Designing an antibody Fv against RelE

The target is the bacterial addiction module toxin RelE, whose residues carry no prefix: MNYDIKTTASFDKEAKRLSKHYVSFKNDYEILLDELSSNPQLGTDLGNGLRKIRMKIASKGKGKSGGARVISFTVIASAQDAVLNLLLIYDKSERSSISKKELEDLLRKNGFI

The starting Fv, with heavy (H:) and light (L:) chains each numbered sequentially: VH: QVQLQQSDAELVKPGASVKISCKASGYTFTIDVYHWAKQKPEQGLEWIGYIFPQLGLIKYNEKFKGKATLTADKSSSTAYMQLNSLTSEDSAVYFCKRVGIRHWGQGTTLTVSS VL: DIQMTQSPASLSVSVGETVTITCRASENTDKYLAWYQQKQGKSPQLLVYAAKRLADGVPSRFSGSGSGTQYSLKINSLQSEDFGSYYCQHTGDEWSTFGGGTRLEIK

The predicted pose of the binder on its target:
């Protein structure tokens, strides 16, 4: 299975905001991207192609549990190809979780349902 | 296969400018961070800066501010570095690299000669 | 800028020996240090990132260690394909710099 990684407008907006807030963000993102390229099934399976991925934010001084969360959605494009869509990133200190309703709204907003 | 293909070697005169390209293929260009480095013959590596096209972030080594300008063209999946006001001190091999798969371009040799 | 002092500048060793290369930063780089191998005429190849994580396809005889301002790359049971130049790099947003390099030659 060949994976390509893409982001959504929702992800990009929040990533840009976090990058201005946390000086380490670019490096932390580079590490996550490398991990996802090696393991596209990283994180917790939320069902229906959705996953929750923990991302360390080094300038917070905490581990992955105290950093950010990335919501991904996997689309199977063929027997051999898939796209891992990064739908949203959120700072764990600003919000603790994301509901099924919000996940469904996020998918609809980005045209996946 | 993921690849970074850099433009061909350049021979230029002092005072000119040059624009070196780094074309990405086999992967979505904009989600990655592209770094540039300089290496003079038989010498070490010197970091120039990076560009993160998706977020519009650009950072330069202070030594290269004014010398180098980093840009990206999303439609052609190509990162660029322009070097201005060239002197013999700019003669080197220049590399681009991406982070997501830790891949380096093949290098572009720049020779500045009168 | 963070200065990276790499030592030794060159080293002559035999196949089968264990080699340690060190890199000292002028400031704390605790989370953002990489090691590269470069063969003559080739692009650098990533060996280690985030101080101690091996890149994909790198043999387990390579290992990175250290924290703060002091870092090491260790090569156990040196193979003939391991000679070349080695560089450390601070990979932070503001202070990305390379060490001066270590040329590893077969005795």
């Amino acid at each position: 299975m060949n994976y390509d990684i893409k982001t959504t407008a929702s992800f990009d907006k929040e990533a840009k905001r976090l990058s201005k807030h946390y000086v380490s963000f670019k490096n932390d993102y580079e590490i996550l991207l490398d991990e996802l390229s090696s393991n596209p099934q990283l994180g917790t399976d939320l069902g229906n192609g959705l996953r929750k991925i923990r991302m360390k934010i080094a300038s917070k001084g905490k581990g992955k549990s105290g950093g950010a969360r990335v919501i991904s959605f996997t689309v199977i494009a063929s027997a051999q190809d898939a796209v891992l869509n990064l739908l949203l990133i959120y700072d764990k200190s600003e919000r603790s979780s994301i509901s099924k309703k919000e996940l469904e709204d996020l998918l609809r907003k980005n045209g996946f349902i | 296969q993921v690849q970074l293909q850099q433009s061909d070697a350049e021979l230029v005169k002092p005072g000119a400018s040059v624009k070196i390209s780094c074309k990405a293929s086999g992967y979505t260009f904009t989600i990655d961070v592209y770094h540039w480095a300089k290496q003079k013959p038989e010498q070490g590596l010197e970091w120039i800066g990076y560009i993160f096209p998706q977020l519009g972030l650009i950072k330069y080594n202070e030594k290269f501010k004014g010398k180098a300008t980093l840009t990206a063209d999303k439609s052609s999946s190509t990162a660029y570095m322009q070097l201005n006001s060239l002197t013999s001190e700019d003669s080197a091999v220049y590399f681009c690299k991406r982070v997501g798969i830790r891949h380096w371009g093949q290098g572009t040799t720049l020779t500045v000669s009168s | 800028d963070i200065q990276m002092t790499q030592s030794p500048a060159s080293l002559s060793v035999s196949v089968g020996e264990t080699v340690t290369i060190t890199c000292r930063a002028s400031e704390n780089t605790d989370k953002y240090l990489a090691w590269y191998q470069q063969k003559q005429g080739k692009s650098p190849q990533l060996l280690v990132y985030a101080a101690k994580r091996l890149a994909d396809g790198v043999p387990s005889r390579f290992s990175g260690s250290g924290s703060g301002t002091q870092y090491s790359l260790k090569i156990n049971s040196l193979q003939s394909e391991d000679f070349g130049s080695y560089y450390c790099q601070h990979t932070g947003d503001e202070w990305s710099t390379f060490g001066g390099g270590t040329r590893l030659e077969i005795k």

All structures and binding changes described here are computed predictions, not measurements.

1. What happens with H:L55F in CDR-H2 and L:D93Y in CDR-L3? Prediction: binding is reduced relative to the starting design, our first reference. H:L55 rests against helical A15 and K16, while L:D93 grazes V23, S24, K26 and N27. Aromatic rings may crowd these sites, but the mutant cannot be placed reliably.

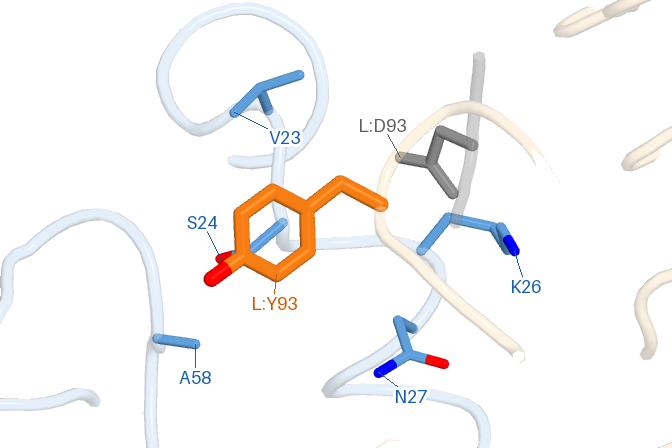
L:D93Y near V23, S24, K26 and N27, with the old side chain gray, the new one orange and target residues blue. In every panel, a dashed line is a polar contact in that particular model; the text follows the consensus of the predictions, so the two can differ.

2. How do H:R102K in CDR-H3 and L:G92S in CDR-L3 fare? Prediction: they reduce binding. H:R102 forms a salt bridge with D34, and L:G92 skims N27. Lysine keeps the charge but may not match arginine's reach, although the mutant's pose is too uncertain to tell.

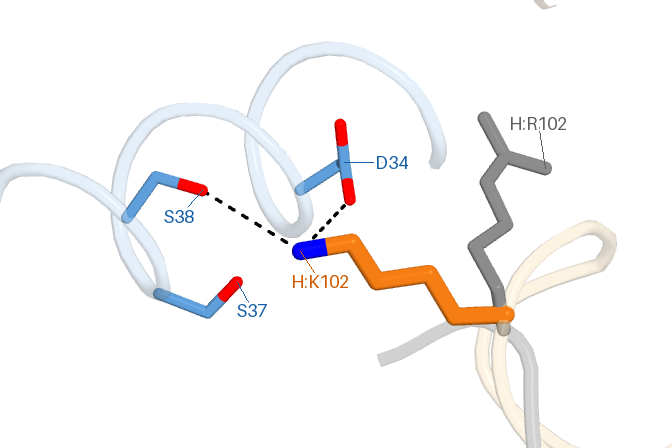
H:R102K with D34, S37 and S38.

3. What about H:Y27M in CDR-H1 with H:L57W in CDR-H2? Prediction: binding is reduced. H:Y27 lies against I5 and hydrogen-bonds to S37, a bond methionine is poorly equipped to make. Tryptophan adds bulk where H:L57 only brushes S19. No dependable pose emerges.

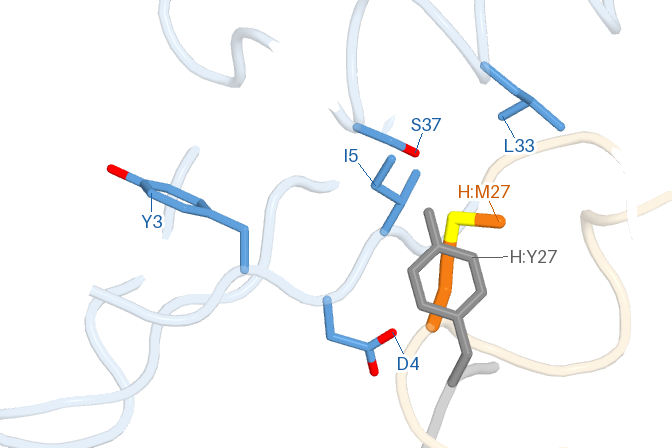
H:Y27M with D4, I5, L33 and S37.

4. What follows from H:F29S in CDR-H1 and L:K31R in CDR-L1? Prediction: binding is improved, and this mutant becomes the reference. Neither old residue holds a steady contact. Now H:S29 hydrogen-bonds to the backbone of I5 in a target strand, while L:R31 forms a salt bridge with D28 and leans on I31. The pose shifts and other contacts rearrange, so the credit cannot be divided.

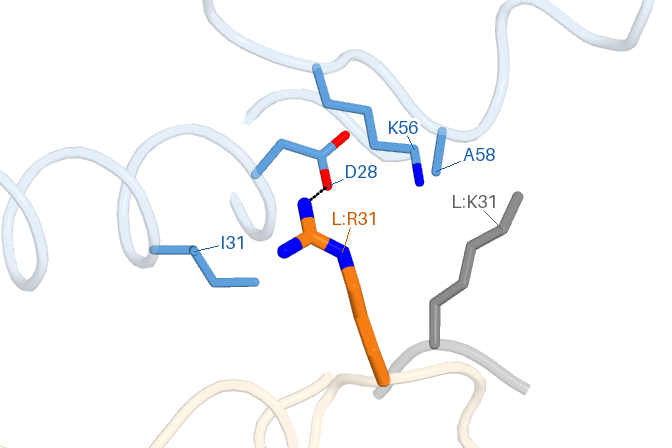
L:K31R with D28, I31, K56 and A58.

5. How does the Fv respond to H:V33R in CDR-H1 and H:L55K? Prediction: binding is greatly reduced. H:V33 just reaches E30 and L33, and H:L55 nestles against A15, S19, F25 and K26. No reliable pose is found; two new positive charges may sit badly near the target's lysines.

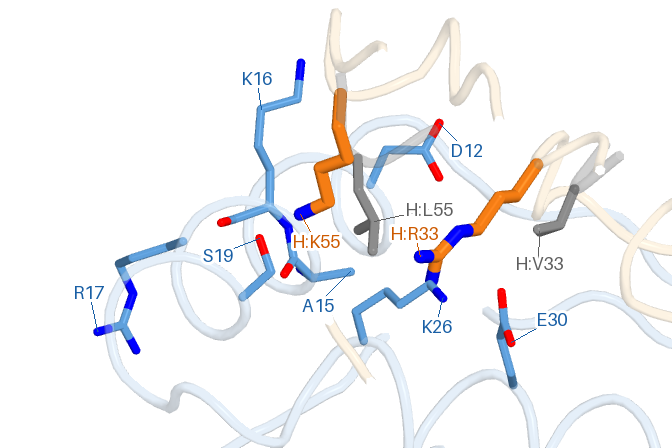
H:L55K and H:V33R, laid onto the reference pose, with A15, K16, K26 and E30.

6. What if H:T28S, H:I31A, H:G100V and L:Y32F come together? Prediction: a large reduction in binding. In the reference, the H:T28 backbone bonds to D4, H:I31 covers I5, T7 and L33, the H:G100 backbone bonds to D34 and S37, and L:Y32 hydrogen-bonds to D28. Alanine offers less packing surface and phenylalanine lacks the hydroxyl, but with no trustworthy pose these remain guesses at the cause.

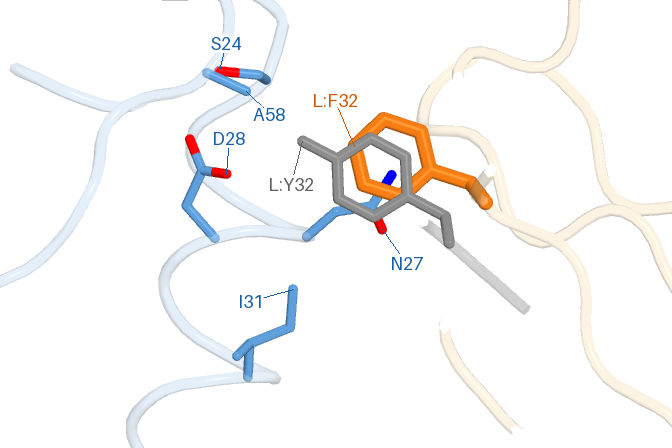
L:Y32F with N27, D28 and I31.

7. And H:V33L, H:Q54E, H:V99A and H:G100L, spread over the heavy-chain loops? Prediction: binding is greatly improved, giving a new reference. H:L33 packs against K26 and E30, where valine made only glancing contact. H:L100 trades glycine's backbone bonds for hydrophobic contact with I5 and L33. Meanwhile, H:A99 gives up most of valine's packing, and H:E54 still touches D12 but loses glutamine's hydrogen bonds to D12 and Y29. The leucines plausibly fill space better, though no mutation is tested alone.

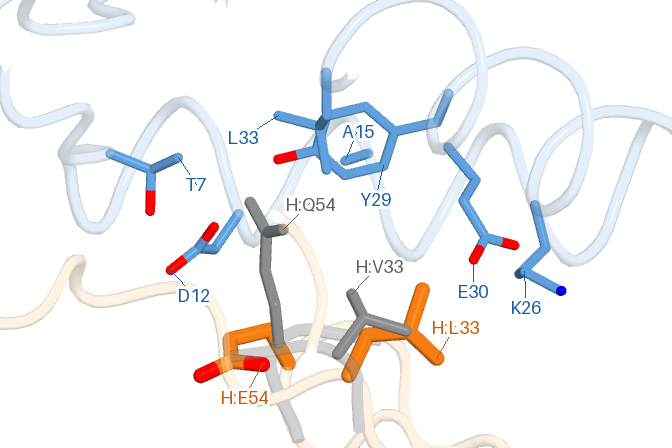
H:Q54E and H:V33L with D12, K26, Y29 and E30.

8. What do H:G56Q in CDR-H2 and L:T91Y in CDR-L3 do? Prediction: binding is sharply reduced. H:G56 lies at the edge of K16, and the L:T91 backbone bonds to N27. Larger side chains might distort either loop, but the mutant's placement is unresolved.

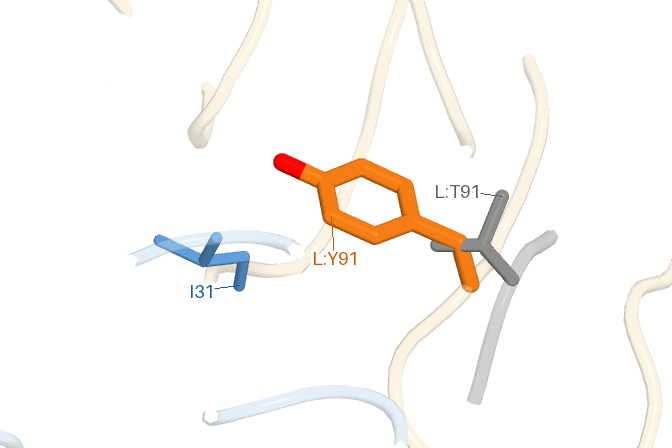
L:T91Y with target I31.

9. What comes of exchanging aromatics with H:Y50W and L:Y32F? Prediction: they greatly reduce binding. H:Y50 packs against K26, while L:Y32 lies along N27, D28 and I31 and hydrogen-bonds to D28. The pose moves, and neither replacement keeps a steady contact. Both mutants carrying L:Y32F fare badly, which suggests a role for the hydroxyl without isolating it.

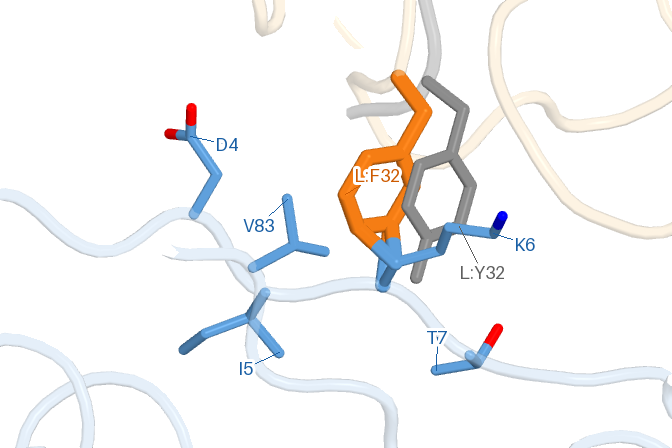
L:Y32F, with the old binder laid onto the new pose, and D4, I5, K6, T7 and V83.

10. Where do H:S29G, H:L55I, H:L100S and L:D93E lead? Prediction: binding is strongly reduced, with no credible pose. H:S29 and L:D93 touch the reference target only lightly, but H:L55 contacts A15, K16, F25 and K26, and H:L100 covers I5 and L33. Serine would give up hydrophobic surface, and isoleucine's different branching may fit less well.

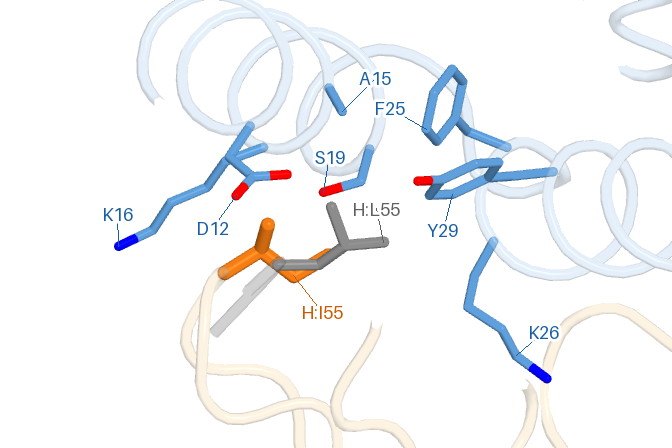
H:L55I, laid onto the reference pose, with A15, K16, F25 and K26.

11. What is the effect of H:L57T with L:R31Y? Prediction: binding is much reduced. H:L57 rests on K26, and L:R31 pairs with D28 and packs against I31 and K56, despite sharing the charge of K56. Neither new residue holds a steady contact. Threonine is probably too short, and tyrosine cannot form the salt bridge.

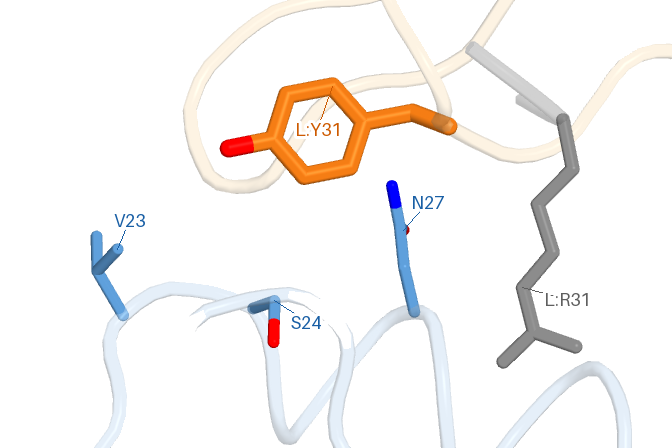
L:R31Y, with the old binder laid onto the new pose, and V23, S24 and N27.

12. What if H:T30N in CDR-H1 is paired with L:G92S? Prediction: binding is improved, and the mutant takes over as the reference. H:N30 retains threonine's packing against K6 and its bond to the T7 backbone. L:S92 gains a backbone hydrogen bond to N27, which glycine only skimmed. That bond may help, although L:G92S also appears in mutant 2, with another partner and background and the opposite outcome.

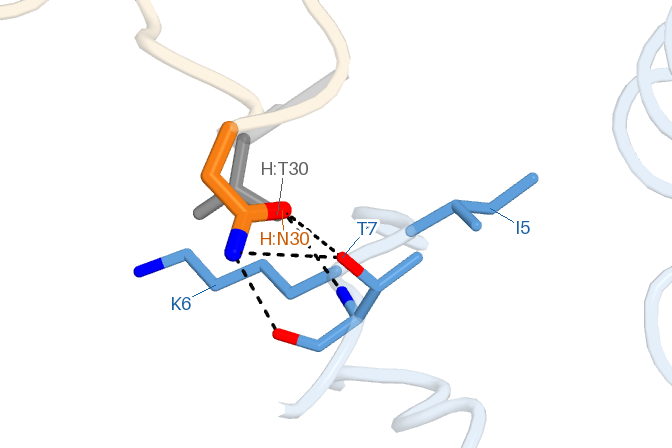
H:T30N with I5, K6 and T7.

13. How do H:L100R and L:Y32N compare? Prediction: binding is reduced. H:R100 keeps leucine's contact with I5, adds a salt bridge to D4 and a hydrogen bond to S37, but leaves L33. L:N32 bonds to N27 in place of tyrosine's broad packing and bond to D28. Neighboring L:R31 also loses its salt bridge and packing. The new polar contacts apparently do not repay these losses.

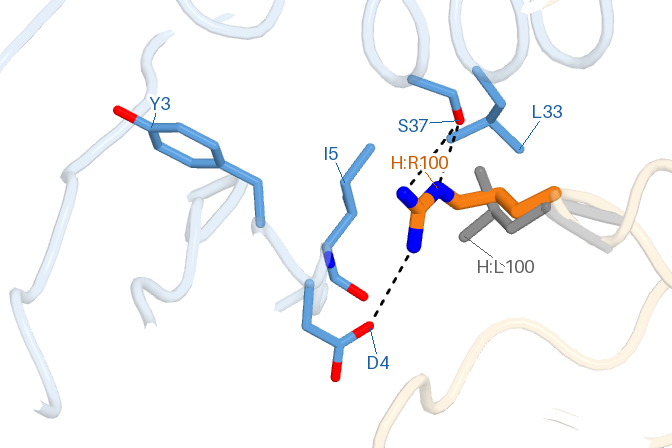
H:L100R with D4, I5, L33 and S37.

14. What happens in CDR-H1 with H:Y27D and H:S29N? Prediction: binding is greatly reduced. H:Y27 packs against D4 and K6, whereas aspartate makes no lasting contact, perhaps being too short or repelled by D4. H:N29 loses serine's bond to the I5 backbone. Across the interface, L:R31 lets go of D28, I31 and K56.

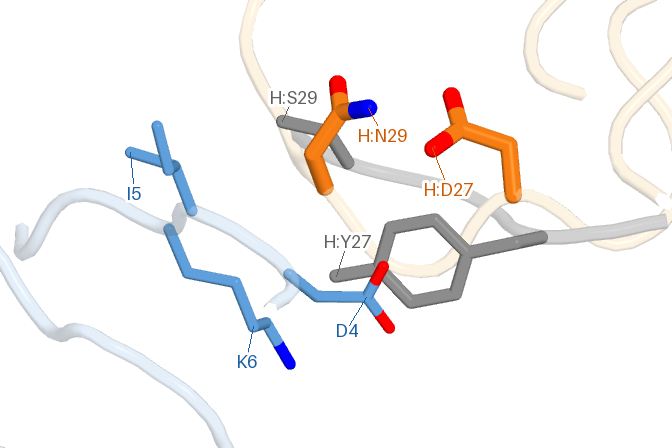
H:S29N and H:Y27D with D4, I5 and K6.

15. What about H:L100G with L:R53S in CDR-L2? Prediction: the pair reduces binding. Glycine regains a backbone bond to S37 but gives up leucine's packing against I5 and L33. Serine loses arginine's salt bridge and packing with E35. Either loss could account for the result.

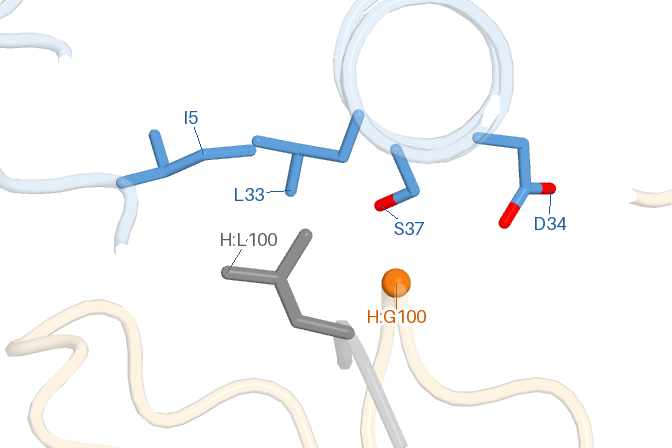
H:L100G with I5, L33, D34 and S37.

The best design is mutant 12, with a confidently modelled interface and greatly improved predicted binding over the start. It carries H:F29S, H:T30N, H:V33L, H:Q54E, H:V99A, H:G100L, L:K31R and L:G92S: VH: QVQLQQSDAELVKPGASVKISCKASGYTSNIDLYHWAKQKPEQGLEWIGYIFPELGLIKYNEKFKGKATLTADKSSSTAYMQLNSLTSEDSAVYFCKRALIRHWGQGTTLTVSS VL: DIQMTQSPASLSVSVGETVTITCRASENTDRYLAWYQQKQGKSPQLLVYAAKRLADGVPSRFSGSGSGTQYSLKINSLQSEDFGSYYCQHTSDEWSTFGGGTRLEIK

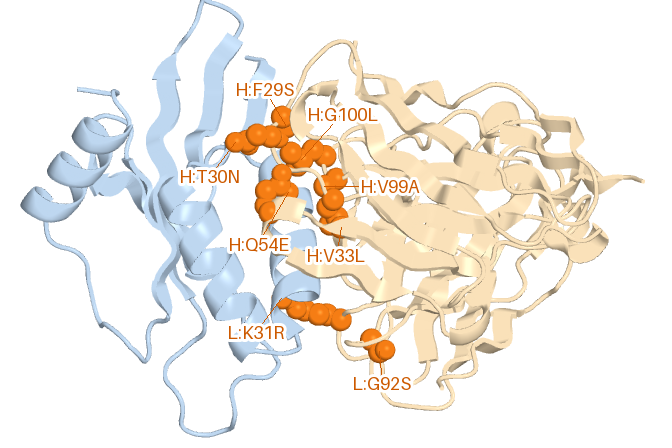
The final complex, with the target pale blue, the binder pale orange and the mutated side chains as orange spheres.

What does this RelE surface want? Since mutations always come in groups, individual preferences are inferences. Along the D4–T7 strand, the predictions favor an aromatic at H:Y27 and small polar residues, H:S29 and H:N30, that bond to the target backbone. They favor hydrophobic packing from H:I31 near T7 and L33, H:L100 across I5 and L33, H:L33 against E30, and H:L55 against A15, K16 and F25, with H:Y50, H:F52 and H:L57 around K26.

The target's helical acids are met by complementary partners: L:R31 and L:Y32 at D28, H:H35 and H:K97 at E30, and L:R53 at E35. The predictions disfavor mutants that replace H:L55 or L:Y32, remove the arginines facing these acids, shrink H:L100 or make it polar, or add bulk at H:G56 and L:T91.